Substitutions in an antibody Fv modelled against a PQQ enzyme repeat protein

The starting design was an antibody Fv, modelled with both chains against the loops and strands of a PQQ enzyme repeat protein from Planctomycetaceae. All structures were predicted, and the effect of each substitution was judged by computation rather than experiment.

Target sequence: MSGGFLDDNAFSDQRPRRADSYQITDLLFLGFNSRVLAMDRDTGALIWSWKAPKGRSSYVAVLVDDEQLFVSIDGYTYCLDPFSGDQLWFNGLKGFGYGLPTLATAEQHTNSAGAAEMRAREQRRRNNSAQ

Starting design: VH: EVQLQQSGAELVKPGASVKLSCTASGFKQKDHTIHWVKQRPEQGLEWIGRILPKYGLTKYDPKFQGKATITADTSSNTAYLQLSSLTSEDTAVYYCARGIILDYWGQGTTLTVSS VL: DIVLTQSQKFMSTSVGDRVSVTCKASQNVELGLAWYQQKPGQSPKALIYSATYYLSGVPDRFTGSGSGTDFTLTISNVQSEDLAEYFCQQSDNQQQTFGGGTKLEIK

Computed backbone of the complex, before any changes:
């Protein structure tokens, strides 16, 4: 199998072929633009996508710990199944506002510095367009 | 070796209900997503829905809401598709498949709805 | 709701030919399409996922291409065992949709 027609770089023509079901360690998770995506970490193939039912933001924070995928977007919090992208629970955090979170479990945490800048840009756009 | 073994062909009357089964061997069904797909000769493949057996969490195509019920029994390594209020439109082959990219399929179960 | 349209229901070809099976989505498909082969009397078999990524054991003559709304499965050097129906499928946002299928006949 050759992938050369998709990429002029011929030394990458023999990409790994999919043989077995995915394990969590085979996936890379991305959060952005109101979505969470899973990719094959070895090939870059998109495996599943999840579009947040509530929350619209270019910034989406994700944290995978154990067999849970935690998501924060626009002040809303979700938990997804990392294998399928299916939503397991939702908490709107009513009354807590739109702050940019740092996600942490006992084992892991995220950094939100860049997200704070993107959120400020989105707020300025919203304020300008309200006129 | 990985197998999805489906229950045998069914001949049923209109208005009845039927429960089709899909038993996994060579893997634990609770660790995978299980899908059900309907096939009629002129209609192609139609996704009915799926279950996450670990959570009992289901999702259905809107066309099958109220028609189909997907369940799983993790102790028997078996997923089920129950179809209610059968009509001639339910005559089809029904497949179960596993995975997020549907990489493994059962052999299919033929359901015939005839008066 | 994403609708997948395979505009040609039947295609007839000869061994050694190159054929292309097309699939058009009613809106952008972010994950790309999967392609399935179903030989007579058999269950479907996955060939390609995410438009251009292959399952193990798929012959090199099968090639996936496309993005967005327009996708193609190309079979170069068609063989007699390629007699099958070919389906596209999408799975954005945990919803599954199949195309209507394209039956490939080999002379």
């Amino acid at each position: 199998m050759s992938g050369g027609f998709l990429d002029d770089n011929a030394f990458s023509d023999q990409r790994p072929r999919r043989a077995d079901s995915y394990q969590i360690t085979d996936l890379l998770f991305l959060g952005f633009n109101s979505r969470v995506l899973a990719m094959d970490r070895d090939t870059g193939a998109l495996i599943w996508s999840w579009k947040a039912p509530k929350g619209r933001s270019s910034y989406v924070a994700v944290l995978v710990d154990d067999e849970q995928l935690f998501v924060s977007i626009d002040g809303y919090t979700y938990c997804l199944d990392p294998f399928s992208g299916d939503q397991l629970w939702f908490n709107g955090l009513k009354g807590f506002g739109y702050g940019l979170p740092t996600l942490a479990t006992a084992e892991q945490h995220t950094n939100s510095a860049g997200a704070a800048e993107m959120r400020a840009r989105e707020q300025r756009r919203r304020n300008n367009s309200a006129q | 070796e990985v197998q999805l073994q489906q229950s045998g062909a069914e001949l049923v009357k209109p208005g009845a209900s039927v429960k089709l089964s899909c038993t996994a061997s060579g893997f634990k069904q609770k660790d995978h997503t299980i899908h059900w797909v309907k096939q009629r000769p002129e209609q192609g493949l139609e996704w009915i829905g799926r279950i996450l057996p670990k959570y009992g969490l289901t999702k259905y195509d809107p066309k099958f809401q109220g028609k189909a019920t997907i369940t799983a029994d993790t102790s028997s390594n078996t997923a089920y598709l129950q179809l209610s209020s059968l009509t001639s439109e339910d005559t089809a082959v029904y497949y179960c498949a596993r995975g997020i990219i549907l990489d493994y399929w059962g052999q299919g179960t033929t359901l015939t709805v005839s008066s | 709701d994403i609708v997948l349209t395979q505009s040609q229901k039947f295609m007839s070809t000869s061994v050694g030919d190159r054929v292309s099976v097309t699939c058009k989505a009613s809106q952008n498909v972010e994950l790309g399409l999967a392609w399935y082969q179903q030989k007579p009397g058999q269950s479907p078999k996955a060939l390609i996922y995410s438009a251009t990524y292959y399952l193990s054991g798929v012959p090199d003559r099968f090639t996936g291409s496309g993005s967005g709304t327009d996708f193609t499965l190309t079979i170069s050097n068609v063989q007699s065992e390629d007699l099958a129906e070919y389906f596209c499928q999408q799975s954005d946002n945990q919803q599954q949709t199949f195309g209507g299928g394209t039956k490939l006949e080999i002379k």

Residues were numbered sequentially along each chain, and those not marked heavy or light belong to the target. Heavy Arg50 formed a salt bridge with Asp86, heavy Tyr55 lay against Asp81 and Leu88, and heavy Ile100 met Ile47 and Phe83. Light CDR-L1 and CDR-L3 lined the stretch from Leu46 to Lys51, while CDR-L2 reached Arg18, Thr43 and Leu46. Each mutant was made from, and compared with, the best design so far, termed the parent.

1. Adding heavy L57V and light G32L was predicted to tighten binding. In CDR-L1, light Gly32 had made no lasting contact, whereas leucine rested on Leu46, Trp48 and Ser49. Heavy position 57, in CDR-H2, only grazed Gln87 and Leu88 with either residue. The new hydrophobic packing was the likelier cause, although it was not tested alone. This mutant became the parent.

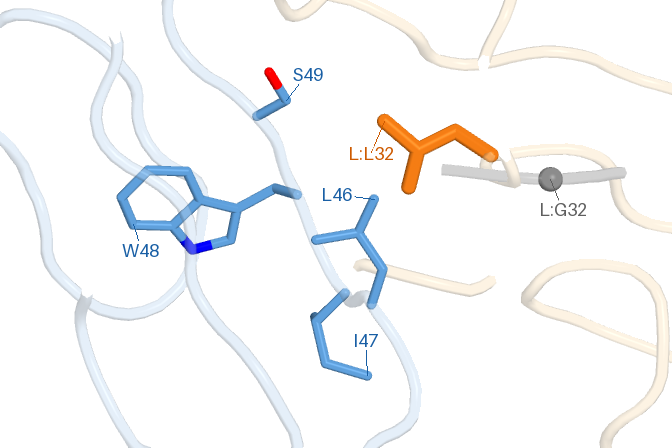
Light G32L beside Leu46, Ile47, Trp48 and Ser49, with the old side chain in gray, the new in orange and target residues in blue. Dashes in these pictures mark polar contacts in a single prediction; some don't hold up in repeat predictions, and the text doesn't count them.

2. Once heavy K30I, heavy T33I and light L55F were introduced, predicted binding was about the same. In CDR-H1, heavy position 30 stayed clear of the target, while heavy Ile33 pressed more closely on Ser84 than threonine had. Light Phe55 settled against Arg18, which leucine had only brushed. Heavy Ile100 lost Ile47, perhaps offsetting these gains, and the parent was kept.

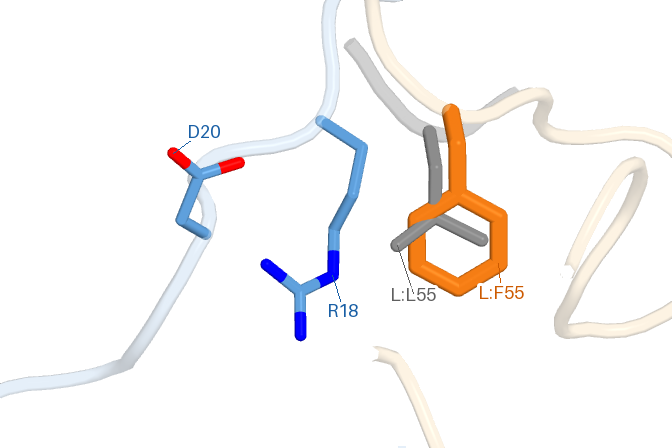
Light L55F near Arg18 and Asp20.

3. In modelled binding, the light S50I and Y54H mutant was severely impaired, with no reliable pose. Within CDR-L2, light Ser50 had hydrogen-bonded to the Leu46 backbone, and light Tyr54 had lain along Arg15 and Arg17. Isoleucine lacks the hydroxyl and histidine offers a smaller ring, so either could have been responsible. Both were discarded.

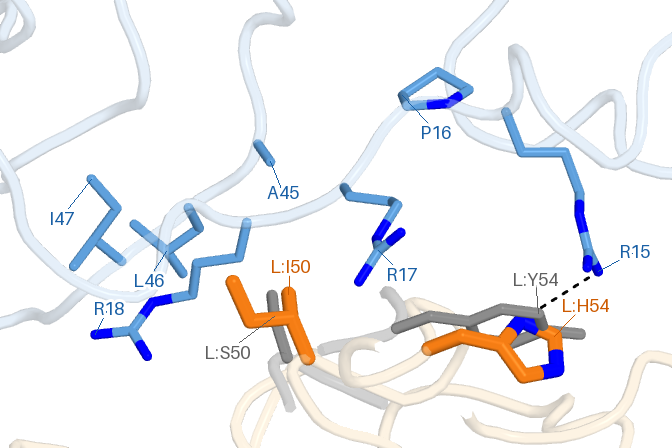
Light Y54H and S50I with Arg15 to Arg18 and Ala45 to Ile47.

4. Adding heavy V57P and light Y53L was expected to weaken binding greatly, and the Fv could not be placed with confidence. Light Tyr53 had covered Pro16, Thr43 and Ala45 and bonded to the Thr43 backbone, a polar role that leucine's side chain cannot fill. Heavy Val57 had been peripheral, but proline may have strained its loop. The parent stood.

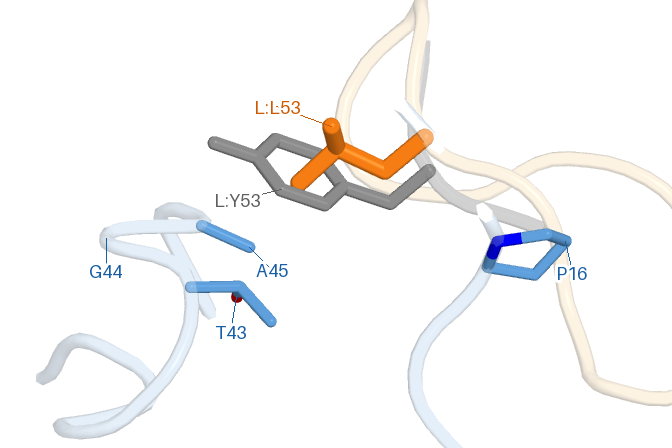
Light Y53L among Pro16, Thr43, Gly44 and Ala45.

5. With heavy L52H, heavy I100L and light Y49D in place, the Fv became a far weaker binder in the model and had no dependable pose. Heavy Leu52 had contacted Asp81 and Asp86, and heavy Ile100, in CDR-H3, had met Ile47 and Phe83. Light Tyr49, a framework residue, had spanned Arg18, Ala45 and Ile47 and bonded to the Arg18 backbone. A short, charged aspartate seemed ill suited to that partly hydrophobic surface, but the effects were inseparable. None was retained.

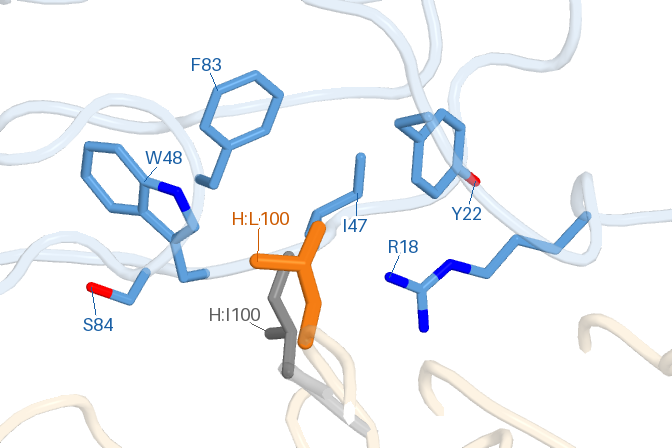
Heavy I100L with Arg18, Tyr22, Ile47, Trp48, Phe83 and Ser84.

6. For the light L32W, S50M and N93Q mutant, computed binding was badly impaired and no convincing complex emerged. Tryptophan may have been too large for the place of light Leu32 against Leu46, Trp48 and Ser49, and methionine removed the light Ser50 hydroxyl. Glutamine lengthened light Asn93, which had bonded to the backbone at Ser49 and Lys51. The parent was unchanged.

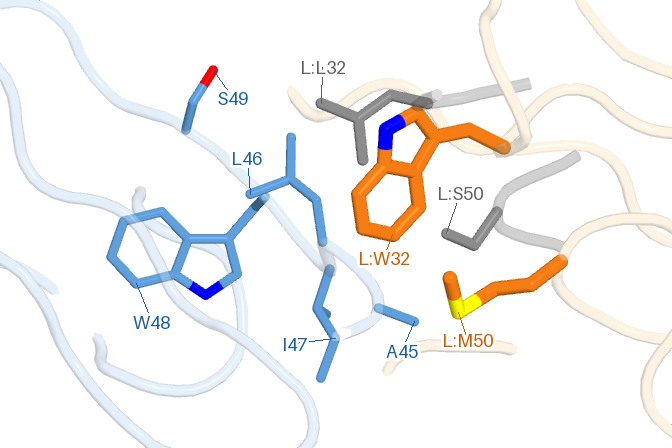
Light L32W and S50M along Ala45 to Ser49.

7. Introducing light D92F and N93D into CDR-L3 was predicted to strengthen binding. Light position 92 only skimmed Arg35 and Ser49, before and after. Light Asp93 gave up the asparagine's bond to the Lys51 backbone, but lay against Lys51, bonded to Ser49 and formed a salt bridge with Arg35. Placing an acid between basic residues plausibly explained the gain, though the phenylalanine may have contributed. Both were carried into the new parent.

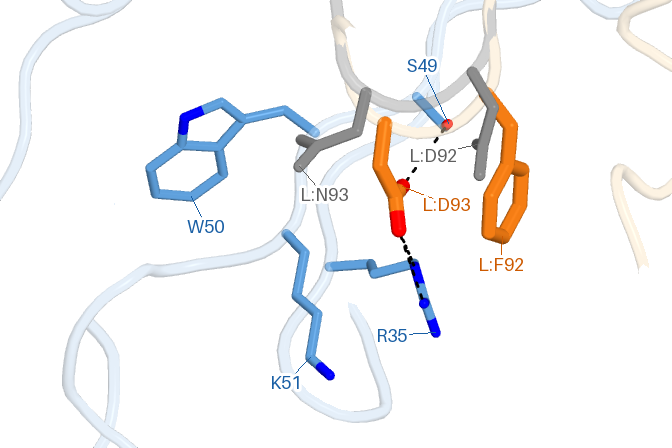
Light N93D and D92F facing Arg35, Ser49, Trp50 and Lys51.

8. Once heavy L52A and light S50L were made, the Fv was modelled as a much weaker binder, without a trustworthy pose. Alanine shortened the CDR-H2 side chain that had rested on Asp81. Leucine put bulk where light Ser50 had bonded to the Leu46 backbone and may have crowded that close approach. The pair was dropped.

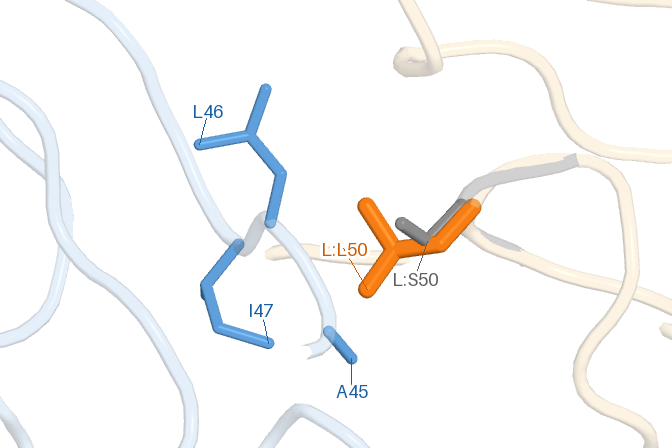
Light S50L, laid onto the parent's pose, with Ala45, Leu46 and Ile47.

9. In predicted binding, the light Y53K and Y54E mutant was impaired. Light Lys53 kept Ala45 but lost the tyrosine's contact with Pro16 and its bond to Thr43. Light Glu54 made no persistent contact where tyrosine had lain on Arg15, suggesting that opposite charge could not stand in for the ring. The parent was retained.

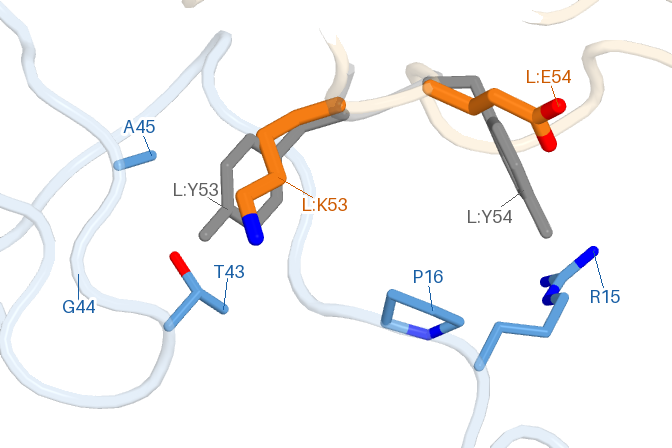
Light Y53K and Y54E near Arg15, Pro16 and Thr43 to Ala45.

10. Adding heavy Y55N, heavy G99A and light Y54N was expected to make binding much weaker. Heavy Asn55 scarcely reached Leu88, light Asn54 let go of Arg15, and heavy position 99 in CDR-H3 remained out of contact. The pose shifted, bringing heavy Asp31 near the like-charged Glu67. Losing aromatic packing on both chains probably loosened the fit, and the mutant was set aside.

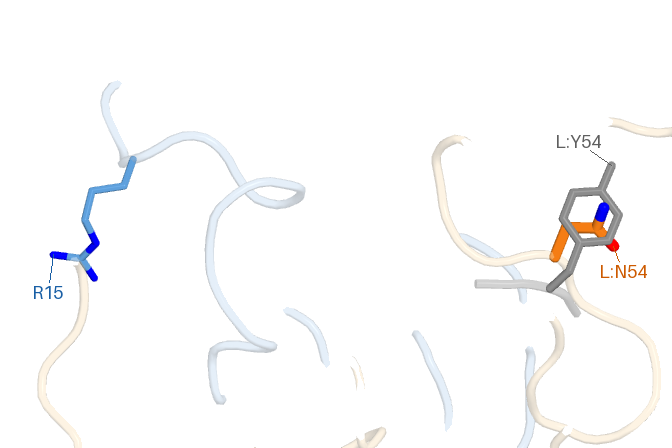
Light Y54N beside Arg15.

11. After heavy Y55G and light Y53D were introduced, the Fv became a far poorer binder in the prediction. Glycine left heavy position 55 without its contact on Leu88, although heavy Val57 moved against that residue. Light Asp53 touched Arg17 instead of Pro16, Ala45 and Thr43. The Fv shifted and light Tyr54 lost Arg15, consistent with the replaced rings having helped to hold the pose. Neither substitution was kept.

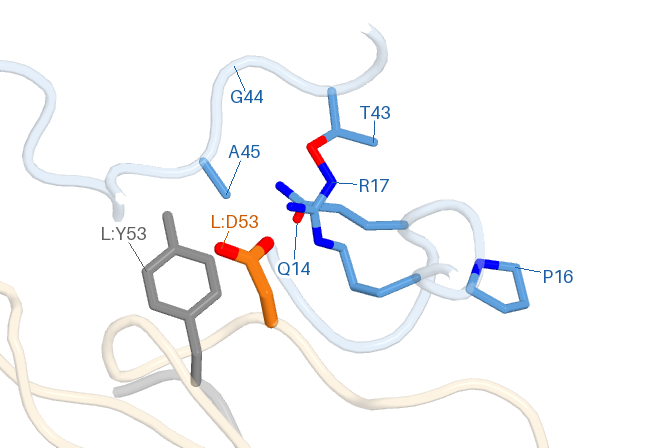
Light Y53D with Gln14, Pro16, Arg17 and Thr43 to Ala45.

12. As for computed binding, the heavy Y55H and G99I mutant was impaired. Histidine preserved the contact with Leu88, and isoleucine, like glycine, did not engage the target. Nearby, however, heavy Ile100 lost Ser84 and gained a bond to Arg18, while heavy Asp31 approached Glu67. Added bulk may have rearranged CDR-H3, though the histidine could not be excluded. The parent remained.

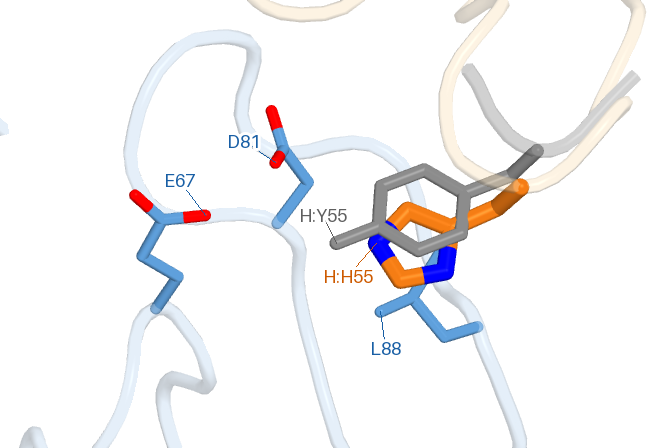
Heavy Y55H near Glu67, Asp81 and Leu88.

13. Adding heavy R50F and light S50A was predicted to weaken binding sharply, leaving no credible pose. Phenylalanine could not reproduce the salt bridge from heavy Arg50, in CDR-H2, to Asp86. Alanine lacked the light Ser50 hydroxyl but added no bulk, so lost polar bonding seemed likelier than crowding at that site. Neither was isolated or carried forward.

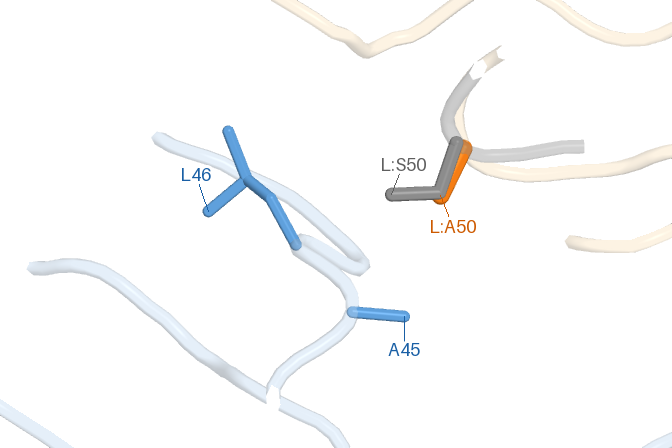
Light S50A beside Ala45 and Leu46.

14. Once heavy Y55F and I101V were introduced, the modelled Fv became a much weaker binder. Heavy Phe55 still rested on Leu88, and heavy position 101 had no stable contact as either isoleucine or valine. The contacts did not explain so large a loss from removing a hydroxyl and a methyl group. The parent was kept.

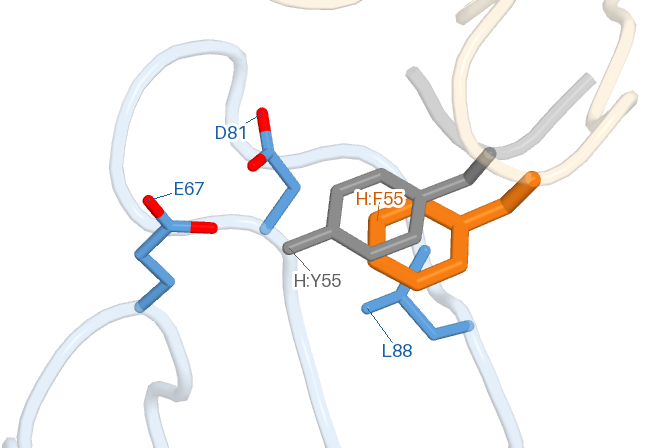
Heavy Y55F with Glu67, Asp81 and Leu88.

15. In predicted binding, the mutant carrying heavy I101F, light L31Q and light L55F was improved. Heavy Phe101 reached from CDR-H3 to Arg18 and Ile47, and light Phe55 also met Arg18, where neither predecessor had held a contact in the parent. Light position 31 stayed uninvolved. Aromatic rings pack well against arginine, which may explain the gain. Light L55F had brought no net benefit in mutant 2, hinting at a role for heavy Phe101 without isolating it. All three were kept.

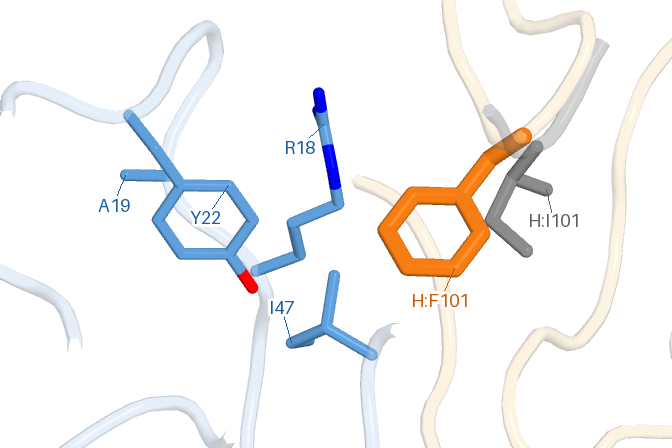
Heavy I101F with Arg18, Ala19, Tyr22 and Ile47.

Mutant 15 was the best design overall, with a confidently modelled interface and far better predicted binding than the start. It carried heavy L57V and I101F with light L31Q, G32L, L55F, D92F and N93D.

Final design: VH: EVQLQQSGAELVKPGASVKLSCTASGFKQKDHTIHWVKQRPEQGLEWIGRILPKYGVTKYDPKFQGKATITADTSSNTAYLQLSSLTSEDTAVYYCARGIFLDYWGQGTTLTVSS VL: DIVLTQSQKFMSTSVGDRVSVTCKASQNVEQLLAWYQQKPGQSPKALIYSATYYFSGVPDRFTGSGSGTDFTLTISNVQSEDLAEYFCQQSFDQQQTFGGGTKLEIK

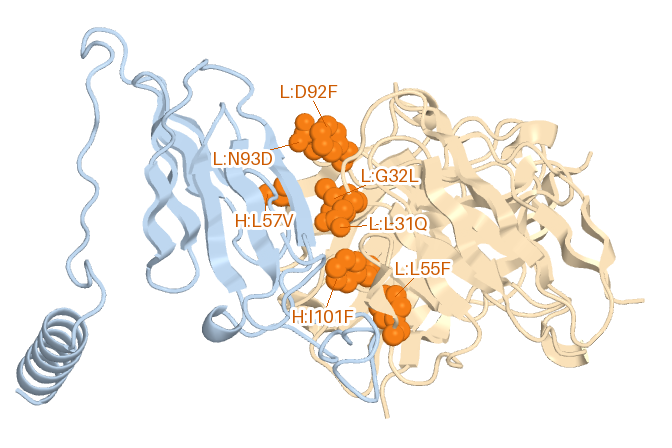
The final complex, with the target in pale blue, the binder in pale orange and side chains differing from the start as orange spheres.

The predictions favored a binder that covered Leu46 to Trp48 with hydrophobic side chains, notably light Leu32, heavy Ile100 and heavy Phe101. Arg18 was best served by aromatic neighbours, light Tyr49, light Phe55 and heavy Phe101, together with a salt bridge from heavy Asp103. Charge was matched by light Asp93 at Arg35, heavy Arg50 at Asp86 and, in the final model, light Asp60 at Arg15. Tyrosine was preferred at light 53 for Pro16 and Thr43, at light 54 for Arg15, and at heavy 55 for Leu88, while a small hydroxyl at light 50 suited the Leu46 backbone. The predictions disfavored replacing these tyrosines, even with charges complementary to nearby arginines, as well as changing light Ser50 or enlarging heavy Gly99. Since substitutions were always made in combination, each of these preferences remained an inference.